# Substitutions in an antibody Fv modelled against a phage protein

The target is a phage protein, or possibly one domain of it: MALTKINVEIFVEMYDCECCGAYDTVSVTDDKGNDWYYDGHFGGTNCPFPIKTYSIRETKKNARKWYRENGFDAKISVSDKRM

The starting Fv has a heavy and a light variable domain: VH: DVQLQESGPSLVKPSQTLSLTCSVTGDSSRRESWSWIRKFPGNRLEYMGYVNYREETYYNPSLKSRISITRDTSKNQYYLDLNSVTTEDTATYYCANGNLDYWGQGTLVTVSA VL: DIVLTQSPATLSVTPGNSVSLSCRASQSVYSALHWYQQKSHESPRLLIKYATQSFSGIPSRFSGSGSGTDFTLSINSVETEDFGMYFCQQSYENPQTFGGGTKLEIK

Modelled complex:
């Protein structure tokens, strides 16, 4: 009935690789010990919900949807170090 | 790709502290949590706990008074200390990432007098 | 703690036949149920995440189904390389817990 609360952190960074150019990375961690990533250089991700580095609002929406489908009411904080 | 390798002694005497290291290579730029899991003889798996990028920890209540998980980010290494071991702590010990996608090869630790 | 009960404990199968392995949770874990294969002297290998999602590089003959308390791992047309132990694991609630395993062996 009531969803379990969970704290989620989304951390966005930009890396400027000398040989590769600049790309975004995203880390998602929660207080259950999950950690997921998105690697803009290779496009790899193990995150179960879509990450949109160009829209933090859309990324938070996707995260809340996924957590809700899995029994959690997510409180999401974002640290965007690109800004 | 991320690779994990457990290391430490294979034999520990009762009442001593079991100390293991997990060395992580590959993509070390991520803010991941790192977990320890053990497998007892007879194929029973037990989740032991994790340490996150903020050095916050979770410990399985079954081990809370005896377990410590720490990290050294500069070396990309993660440590398990289990105090006051008994023969019942004989197991294969694994490190893994926080969501258990990839695991180290495991190291067998035998606790024997 | 959430108890995961796997059945059967041992499953004997002739290669080429299909099998299903059961995992039952003592309370709902929603879809936070995962399946691992472990062969002798190897570390666990993730097969299925979140009940139904095939992990990268896993052969299509492995599939998962279920939600809540009842979960199934299906192996279509078992190959000789598939023999070994299979574990379910829940990540809904700490401590995370594992099932007791199902041994898949050649008939």
């Amino acid at each position: 009935m009531a969803l379990t609360k969970i704290n989620v952190e989304i951390f966005v960074e930009m890396y400027d690789c000398e040989c590769c150019g600049a790309y975004d990375t995203v880390s998602v961690t929660d207080d259950k010990g999950n950690d997921w990533y998105y690697d803009g250089h290779f496009g790899g991700t193990n995150c179960p919900f879509p990450i949109k580095t160009y829209s933090i609002r859309e990324t938070k929406k996707n995260a809340r949807k996924w957590y809700r489908e899995n029994g959690f009411d997510a409180k999401i904080s974002v640290s965007d170090k690109r800004m | 790709d991320v690779q994990l390798q457990e290391s430490g002694p294979s034999l520990v005497k009762p009442s001593q502290t079991l100390s293991l290291t997990c060395s992580v290579t590959g993509d070390s730029s991520r803010r991941e949590s790192w977990s320890w899991i053990r497998k007892f003889p007879g194929n029973r798996l037990e989740y032991m706990g994790y340490v996150n990028y903020r050095e916050e920890t979770y410990y399985n209540p079954s081990l809370k008074s005896r377990i410590s998980i720490t990290r050294d980010t500069s070396k990309n290494q993660y440590y398990l200390d289990l105090n006051s071991v008994t023969t019942e702590d004989t197991a294969t010990y694994y490190c893994a990432n926080g969501n258990l996608d990839y695991w180290g090869q495991g190291t067998l630790v035998t606790v024997s007098a | 703690d959430i108890v995961l009960t796997q059945s059967p404990a041992t499953l004997s199968v002739t290669p080429g036949n299909s099998v299903s392995l059961s995992c039952r949770a003592s309370q709902s874990v929603y879809s936070a149920l995962h399946w691992y294969q472990q062969k002798s002297h190897e570390s666990p290998r993730l097969l299925i995440k979140y009940a139904t999602q095939s992990f990268s590089g896993i052969p299509s003959r492995f599939s998962g189904s279920g939600s809540g308390t009842d979960f199934t791992l299906s192996i279509n047309s078992v190959e000789t390389e598939d023999f070994g132990m299979y574990f379910c694991q829940q990540s809904y609630e700490n401590p995370q817990t594992f099932g007791g395993g199902t041994k898949l062996e050649i008939k």

Numbering runs sequentially along each chain, without a standard antibody scheme. Binder residues are marked heavy or light, and unmarked residues belong to the target. All structures and outcomes here are computed predictions of the interface, and none is measured.

The heavy chain faces target strands carrying the acidic Glu9, Glu13 and Asp35. The light chain meets Trp36 and the region around Trp66, Asn70 and Phe72. Both chains reach the turn at Lys32. Each variant is compared with the parent, the best design up to that point.

## Light Tyr92→His

Light Tyr92, in CDR-L3, packs against Phe72 and hydrogen-bonds to Lys32 through its backbone. With histidine here, binding rises in the model, and the variant becomes the parent.

The smaller ring keeps both interactions, so the contacts do not explain the gain.

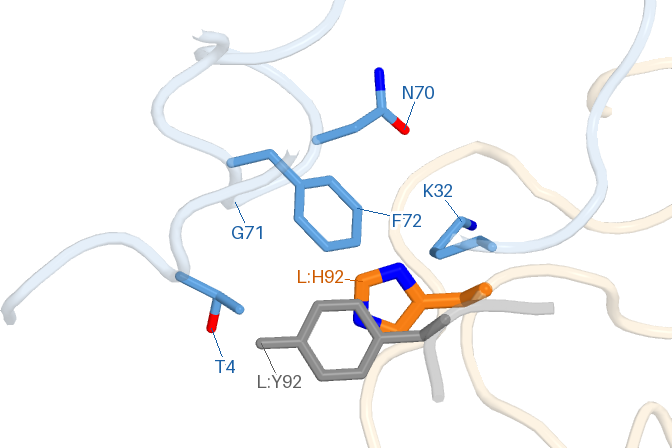
Light Tyr92→His beside target Lys32, Asn70 and Phe72, with the old side chain gray, the new one orange and target residues blue. These views use one predicted model apiece and draw its polar contacts as dashes; the text goes by what most predictions agree on, which may be fewer bonds.

## Heavy Glu32→Ala

Heavy Glu32, in CDR-H1, rests against Asp35, bringing negative charges together. The alanine variant is predicted to bind better and is carried forward.

Alanine only grazes Asp35, and heavy Arg30 gains a salt bridge to Glu13. Relief of repulsion is the likely benefit: a contact can be worth losing when the charges oppose it.

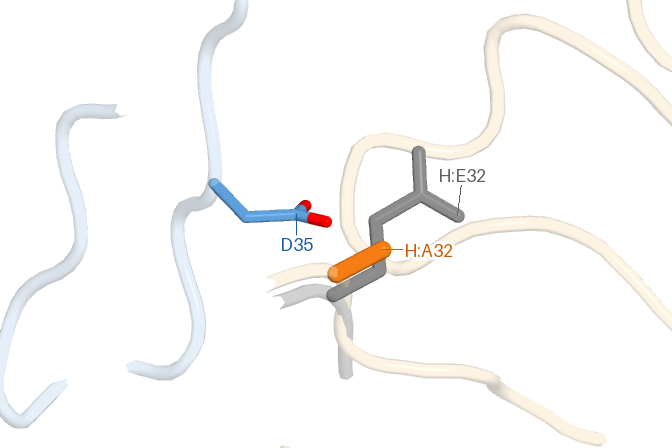
Heavy Glu32→Ala beside target Asp35.

## Light Glu93→Gly

Light Glu93, in CDR-L3, has no persistent contact with the target. The computed effect of glycine is unfavorable for binding, so the parent stays.

Glycine brushes Lys32, and light Asn94 gains a hydrogen bond to that lysine, but light Ser31 loses a bond to Asn70 and light Lys49 leaves Asn46. These mixed changes offer no clear cause, though glycine may loosen the loop.

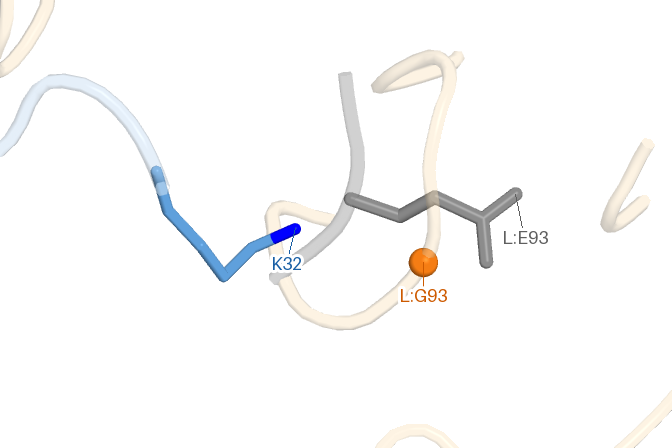
Light Glu93→Gly near target Lys32.

## Light Ala32→Leu

Light Ala32, in CDR-L1, just reaches Asn70. Relative to the parent, leucine raises predicted affinity, and it is kept.

Leucine packs against Trp66 and Asn70, while light His92 gains a hydrogen bond to the Asn70 backbone. Filling the space beside the tryptophan with nonpolar surface apparently outweighs the bonds lost from heavy Asn99 and light Ser31.

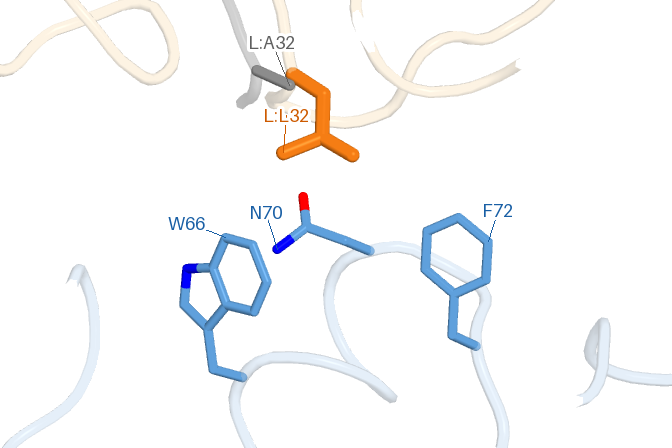
Light Ala32→Leu among target Trp66, Asn70 and Phe72.

## Heavy Ser29→Gly

Heavy Ser29, in CDR-H1, lies against Tyr37. For glycine, the prediction is essentially no change in binding, and serine remains.

The Tyr37 contact fades, while heavy Tyr53 picks up packing with Thr29. Either the serine contributes little or the changes offset each other.

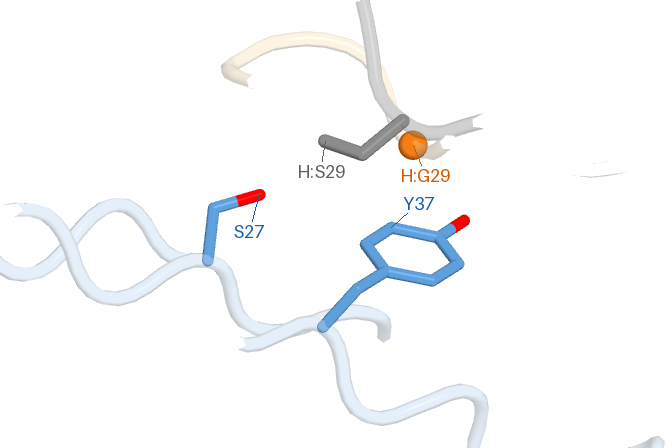
Heavy Ser29→Gly near target Ser27 and Tyr37.

## Light His92→Phe

Light His92 now packs against Phe72 and hydrogen-bonds to the Asn70 backbone. When phenylalanine replaces it, modelled binding holds steady, and the parent is retained.

Phenylalanine keeps the packing but cannot make that bond. All three residues tried here meet Phe72, which suggests that ring packing matters more than histidine's polarity.

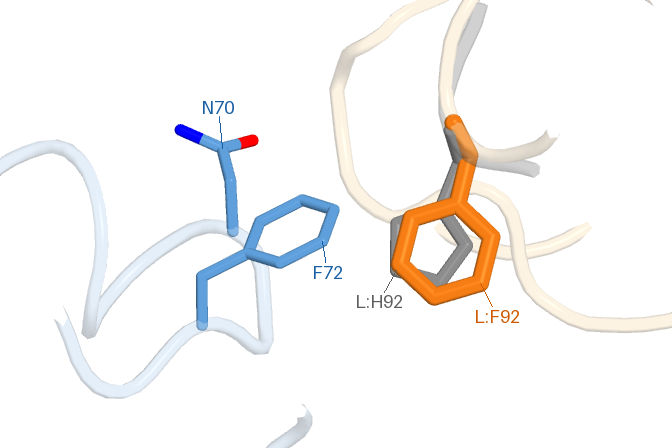
Light His92→Phe beside target Asn70 and Phe72.

## Heavy Tyr50→Phe

Heavy Tyr50, in CDR-H2, covers Lys32 and Gly33 and hydrogen-bonds to the Asp31 backbone. The phenylalanine variant is expected to bind about equally and is not adopted.

The ring still covers the turn, while the bond disappears with the hydroxyl. A polar group gives up water to bond across an interface, so its net contribution may be small.

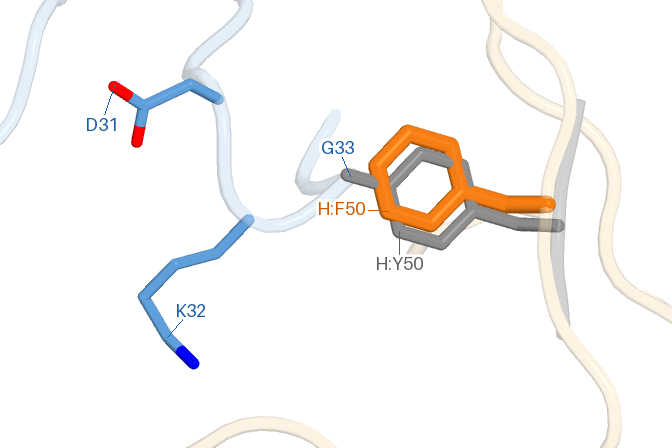
Heavy Tyr50→Phe beside target Asp31, Lys32 and Gly33.

## Heavy Arg54→Leu and light Tyr30→Asn

Heavy Arg54, in CDR-H2, forms a salt bridge with Glu9, and light Tyr30, in CDR-L1, lies over Asn70 and Gly71. The predicted effect of replacing both is strongly unfavorable, and the parent stands.

Leucine makes no lasting contact. Asparagine touches Asn70 and bonds to its backbone but leaves Gly71. Heavy Arg31 also loses its salt bridge to Glu13. Lost charge pairing and lost aromatic surface are both plausible causes, and this variant cannot separate them.

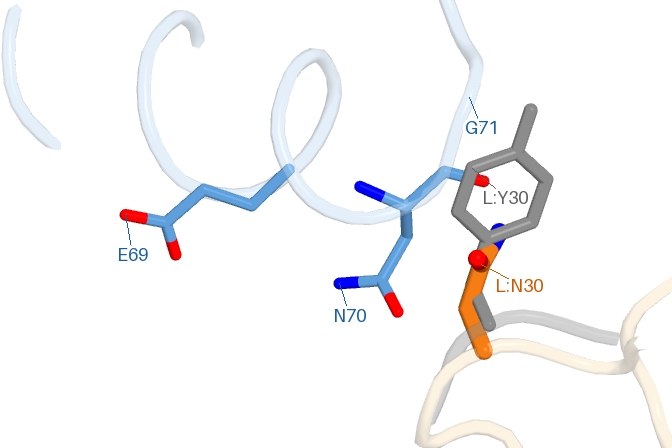
Light Tyr30→Asn near target Glu69, Asn70 and Gly71.

## Heavy Tyr53→Val and light Tyr50→Gly

Heavy Tyr53, in CDR-H2, bonds to Glu9 and packs against Phe11. Light Tyr50, in CDR-L2, bonds to Trp36 and packs against Pro48 and Trp66. Together, valine and glycine lower predicted affinity from the parent's level, and neither is kept.

Both positions lose their hold on the target, and the bridge from heavy Arg31 to Glu13 breaks. The small residues probably cannot span the gaps the rings filled, even though heavy Arg30 now reaches Tyr15. Each substitution's share is unknown.

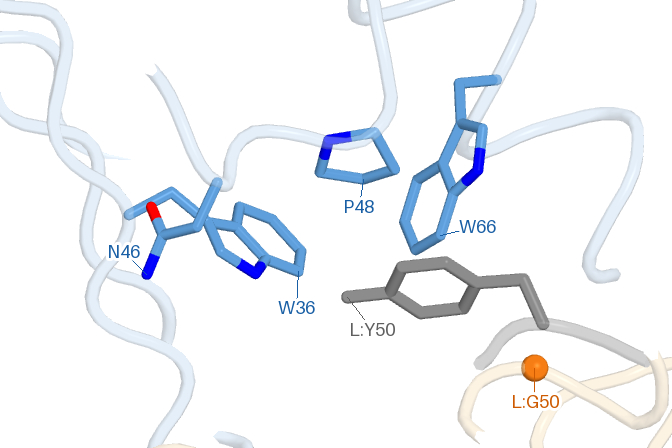
Light Tyr50→Gly near target Trp36, Asn46, Pro48 and Trp66.

## Light Leu32→Ser

Light Leu32 sits against Trp66 and Asn70. For serine, the model points to worse binding, so leucine stays.

Serine scarcely reaches either residue. Heavy Asn99 and light Ser31 recover their bonds and light His92 loses its bond to Asn70, largely undoing the shifts that came with leucine. Both alanine and serine trail leucine, supporting a preference for nonpolar bulk.

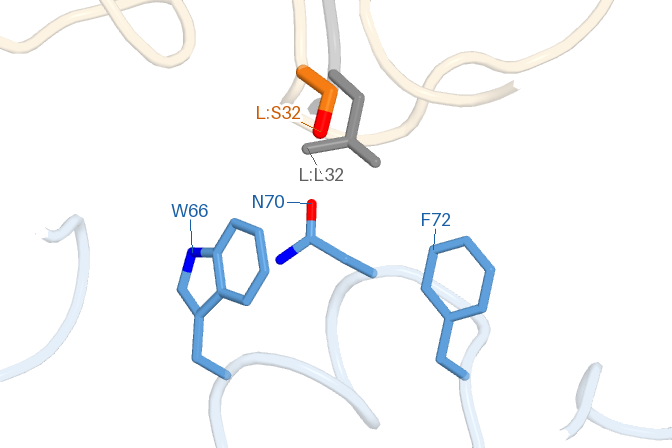
Light Leu32→Ser among target Trp66, Asn70 and Phe72.

## Light Ser31→Lys

Light Ser31, in CDR-L1, bonds to Asn70 through its own backbone. With lysine in its place, computed binding stays level, and the parent is unchanged.

Lysine makes the same bond and adds nothing. The contact needs only the main chain, which probably explains the tolerance.

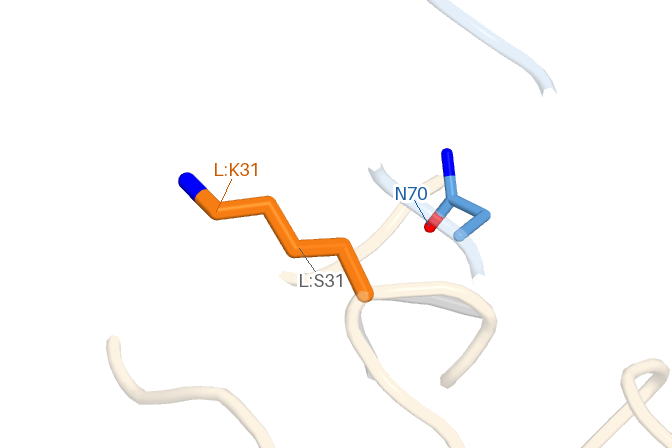
Light Ser31→Lys beside target Asn70.

## Light Ser91→Arg and light Glu93→Gly

In CDR-L3, light Ser91 has no stable target contact, and light Glu93 now brushes Lys32. The variant with arginine and glycine is predicted to bind better and becomes the parent.

Arginine hydrogen-bonds to Asn34 and the Lys32 backbone, and glycine bonds to Lys32 through its own backbone. Heavy Asn99 gains a bond to Asp35, while heavy Asp101 loses one to Asn46.

Glycine alone fared worse in an earlier parent, so it is tempting to credit arginine's long reach. Arginine is never tested alone, however, and glycine may help the loop accommodate it. The gain belongs to the pair.

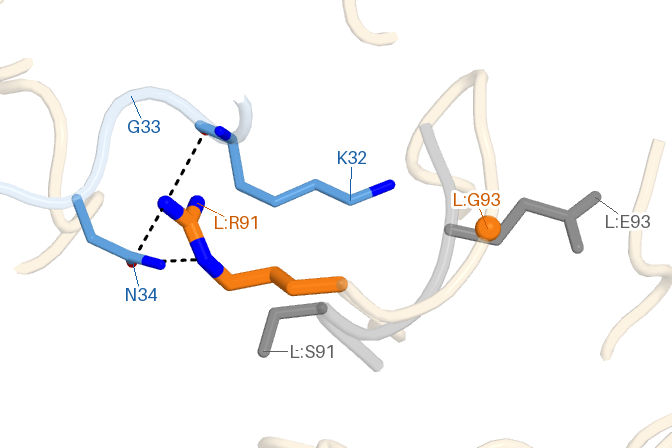
Light Ser91→Arg and light Glu93→Gly beside target Lys32, Gly33 and Asn34.

## Light Tyr30→Phe

Light Tyr30 still covers Asn70 and Gly71. The modelled effect of phenylalanine is neutral for binding, and tyrosine is retained.

The same packing persists, so the hydroxyl appears dispensable. This fits a role for the ring, without proving that its removal caused the loss in the asparagine-containing variant.

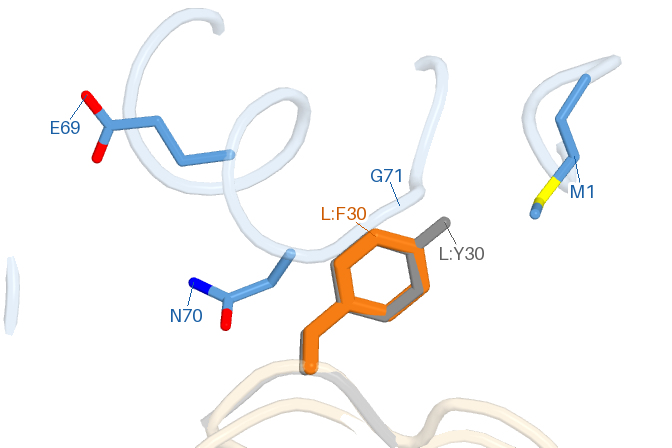
Light Tyr30→Phe near target Met1, Glu69, Asn70 and Gly71.

## Heavy Ala32→Leu and heavy Tyr53→Phe

Heavy Ala32 grazes Asp35, and heavy Tyr53 bonds to Glu9. Leucine and phenylalanine together keep predicted affinity near the parent's, and the pair is set aside.

Leucine packs against Asp35 without restoring a negative charge. Phenylalanine trades the Glu9 bond for packing with Phe11 and Thr29. Both may be harmless, or their effects may cancel.

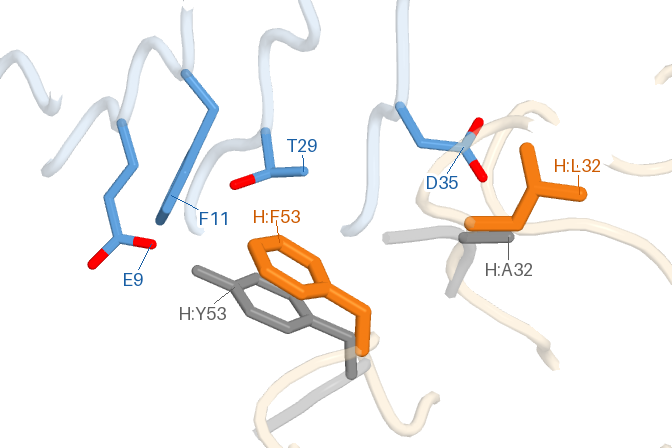
Heavy Tyr53→Phe and heavy Ala32→Leu near target Glu9, Phe11, Thr29 and Asp35.

## Heavy Gly98→Tyr

Heavy Gly98, in CDR-H3, lightly touches Gly33 and Asp35. For tyrosine, the prediction is far worse binding, and glycine stays.

Tyrosine packs along Lys32, Gly33 and Asn34 and bonds to the Lys32 backbone. Meanwhile, heavy Asn99 loses packing and a hydrogen bond with Asp35, and heavy Tyr50 loses packing with Asp31. The ring probably crowds a close fit, winning contacts at its neighbors' expense.

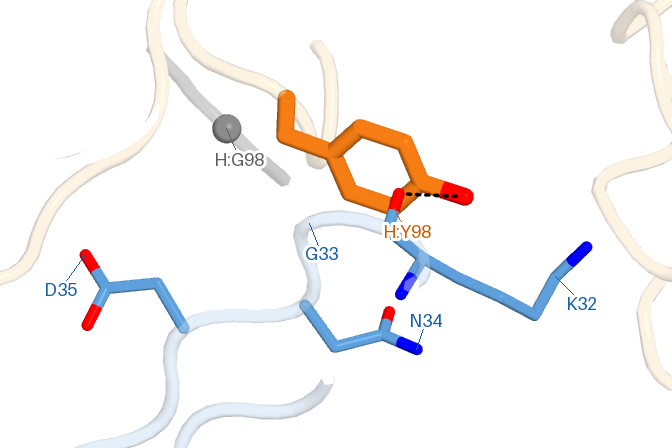
Heavy Gly98→Tyr beside target Lys32, Gly33, Asn34 and Asp35.

## The resulting design

The best design carries heavy Glu32→Ala with light Ala32→Leu, Ser91→Arg, Tyr92→His and Glu93→Gly. It is predicted to bind far better than the starting Fv, with a confidently modelled interface.

Its sequence is: VH: DVQLQESGPSLVKPSQTLSLTCSVTGDSSRRASWSWIRKFPGNRLEYMGYVNYREETYYNPSLKSRISITRDTSKNQYYLDLNSVTTEDTATYYCANGNLDYWGQGTLVTVSA VL: DIVLTQSPATLSVTPGNSVSLSCRASQSVYSLLHWYQQKSHESPRLLIKYATQSFSGIPSRFSGSGSGTDFTLSINSVETEDFGMYFCQQRHGNPQTFGGGTKLEIK

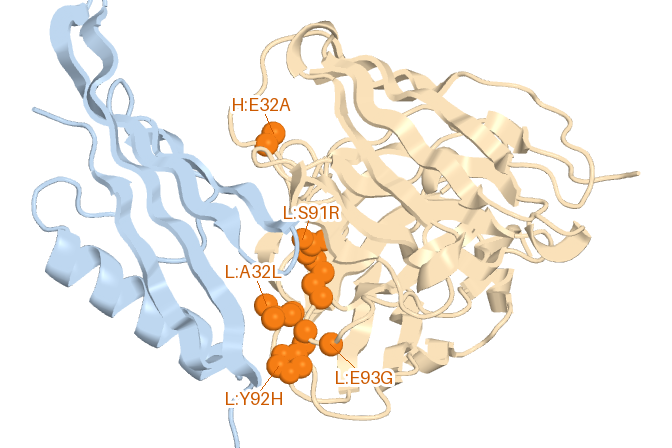
The final complex, with the target pale blue, the binder pale orange and side chains that differ from the start as orange spheres.

## What this target wants from a binder

On the acidic strands, the predictions favor an uncharged residue at heavy 32, opposite Asp35. The best model also keeps heavy Arg31 paired with Glu13, heavy Arg54 with Glu9, and heavy Asn99 bonded to Asp35.

Around Trp66, Asn70 and Phe72, they favor nonpolar bulk at light 32 and a ring such as histidine or phenylalanine at light 92. Aromatic residues at light 30, light 50 and heavy 53 appear worth keeping, although their removal is tested only in pairs.

At the Lys32 turn, they favor light Arg91 together with light Gly93, a ring at heavy 50, and glycine at heavy 98. Heavy 29 and light 31 tolerate the changes tried, and the hydroxyls at heavy 50 and light 30 seem optional.

The predictions argue against negative charge beside Asp35, a small residue at light 32, glycine at light 93 on its own, and a bulky ring at heavy 98.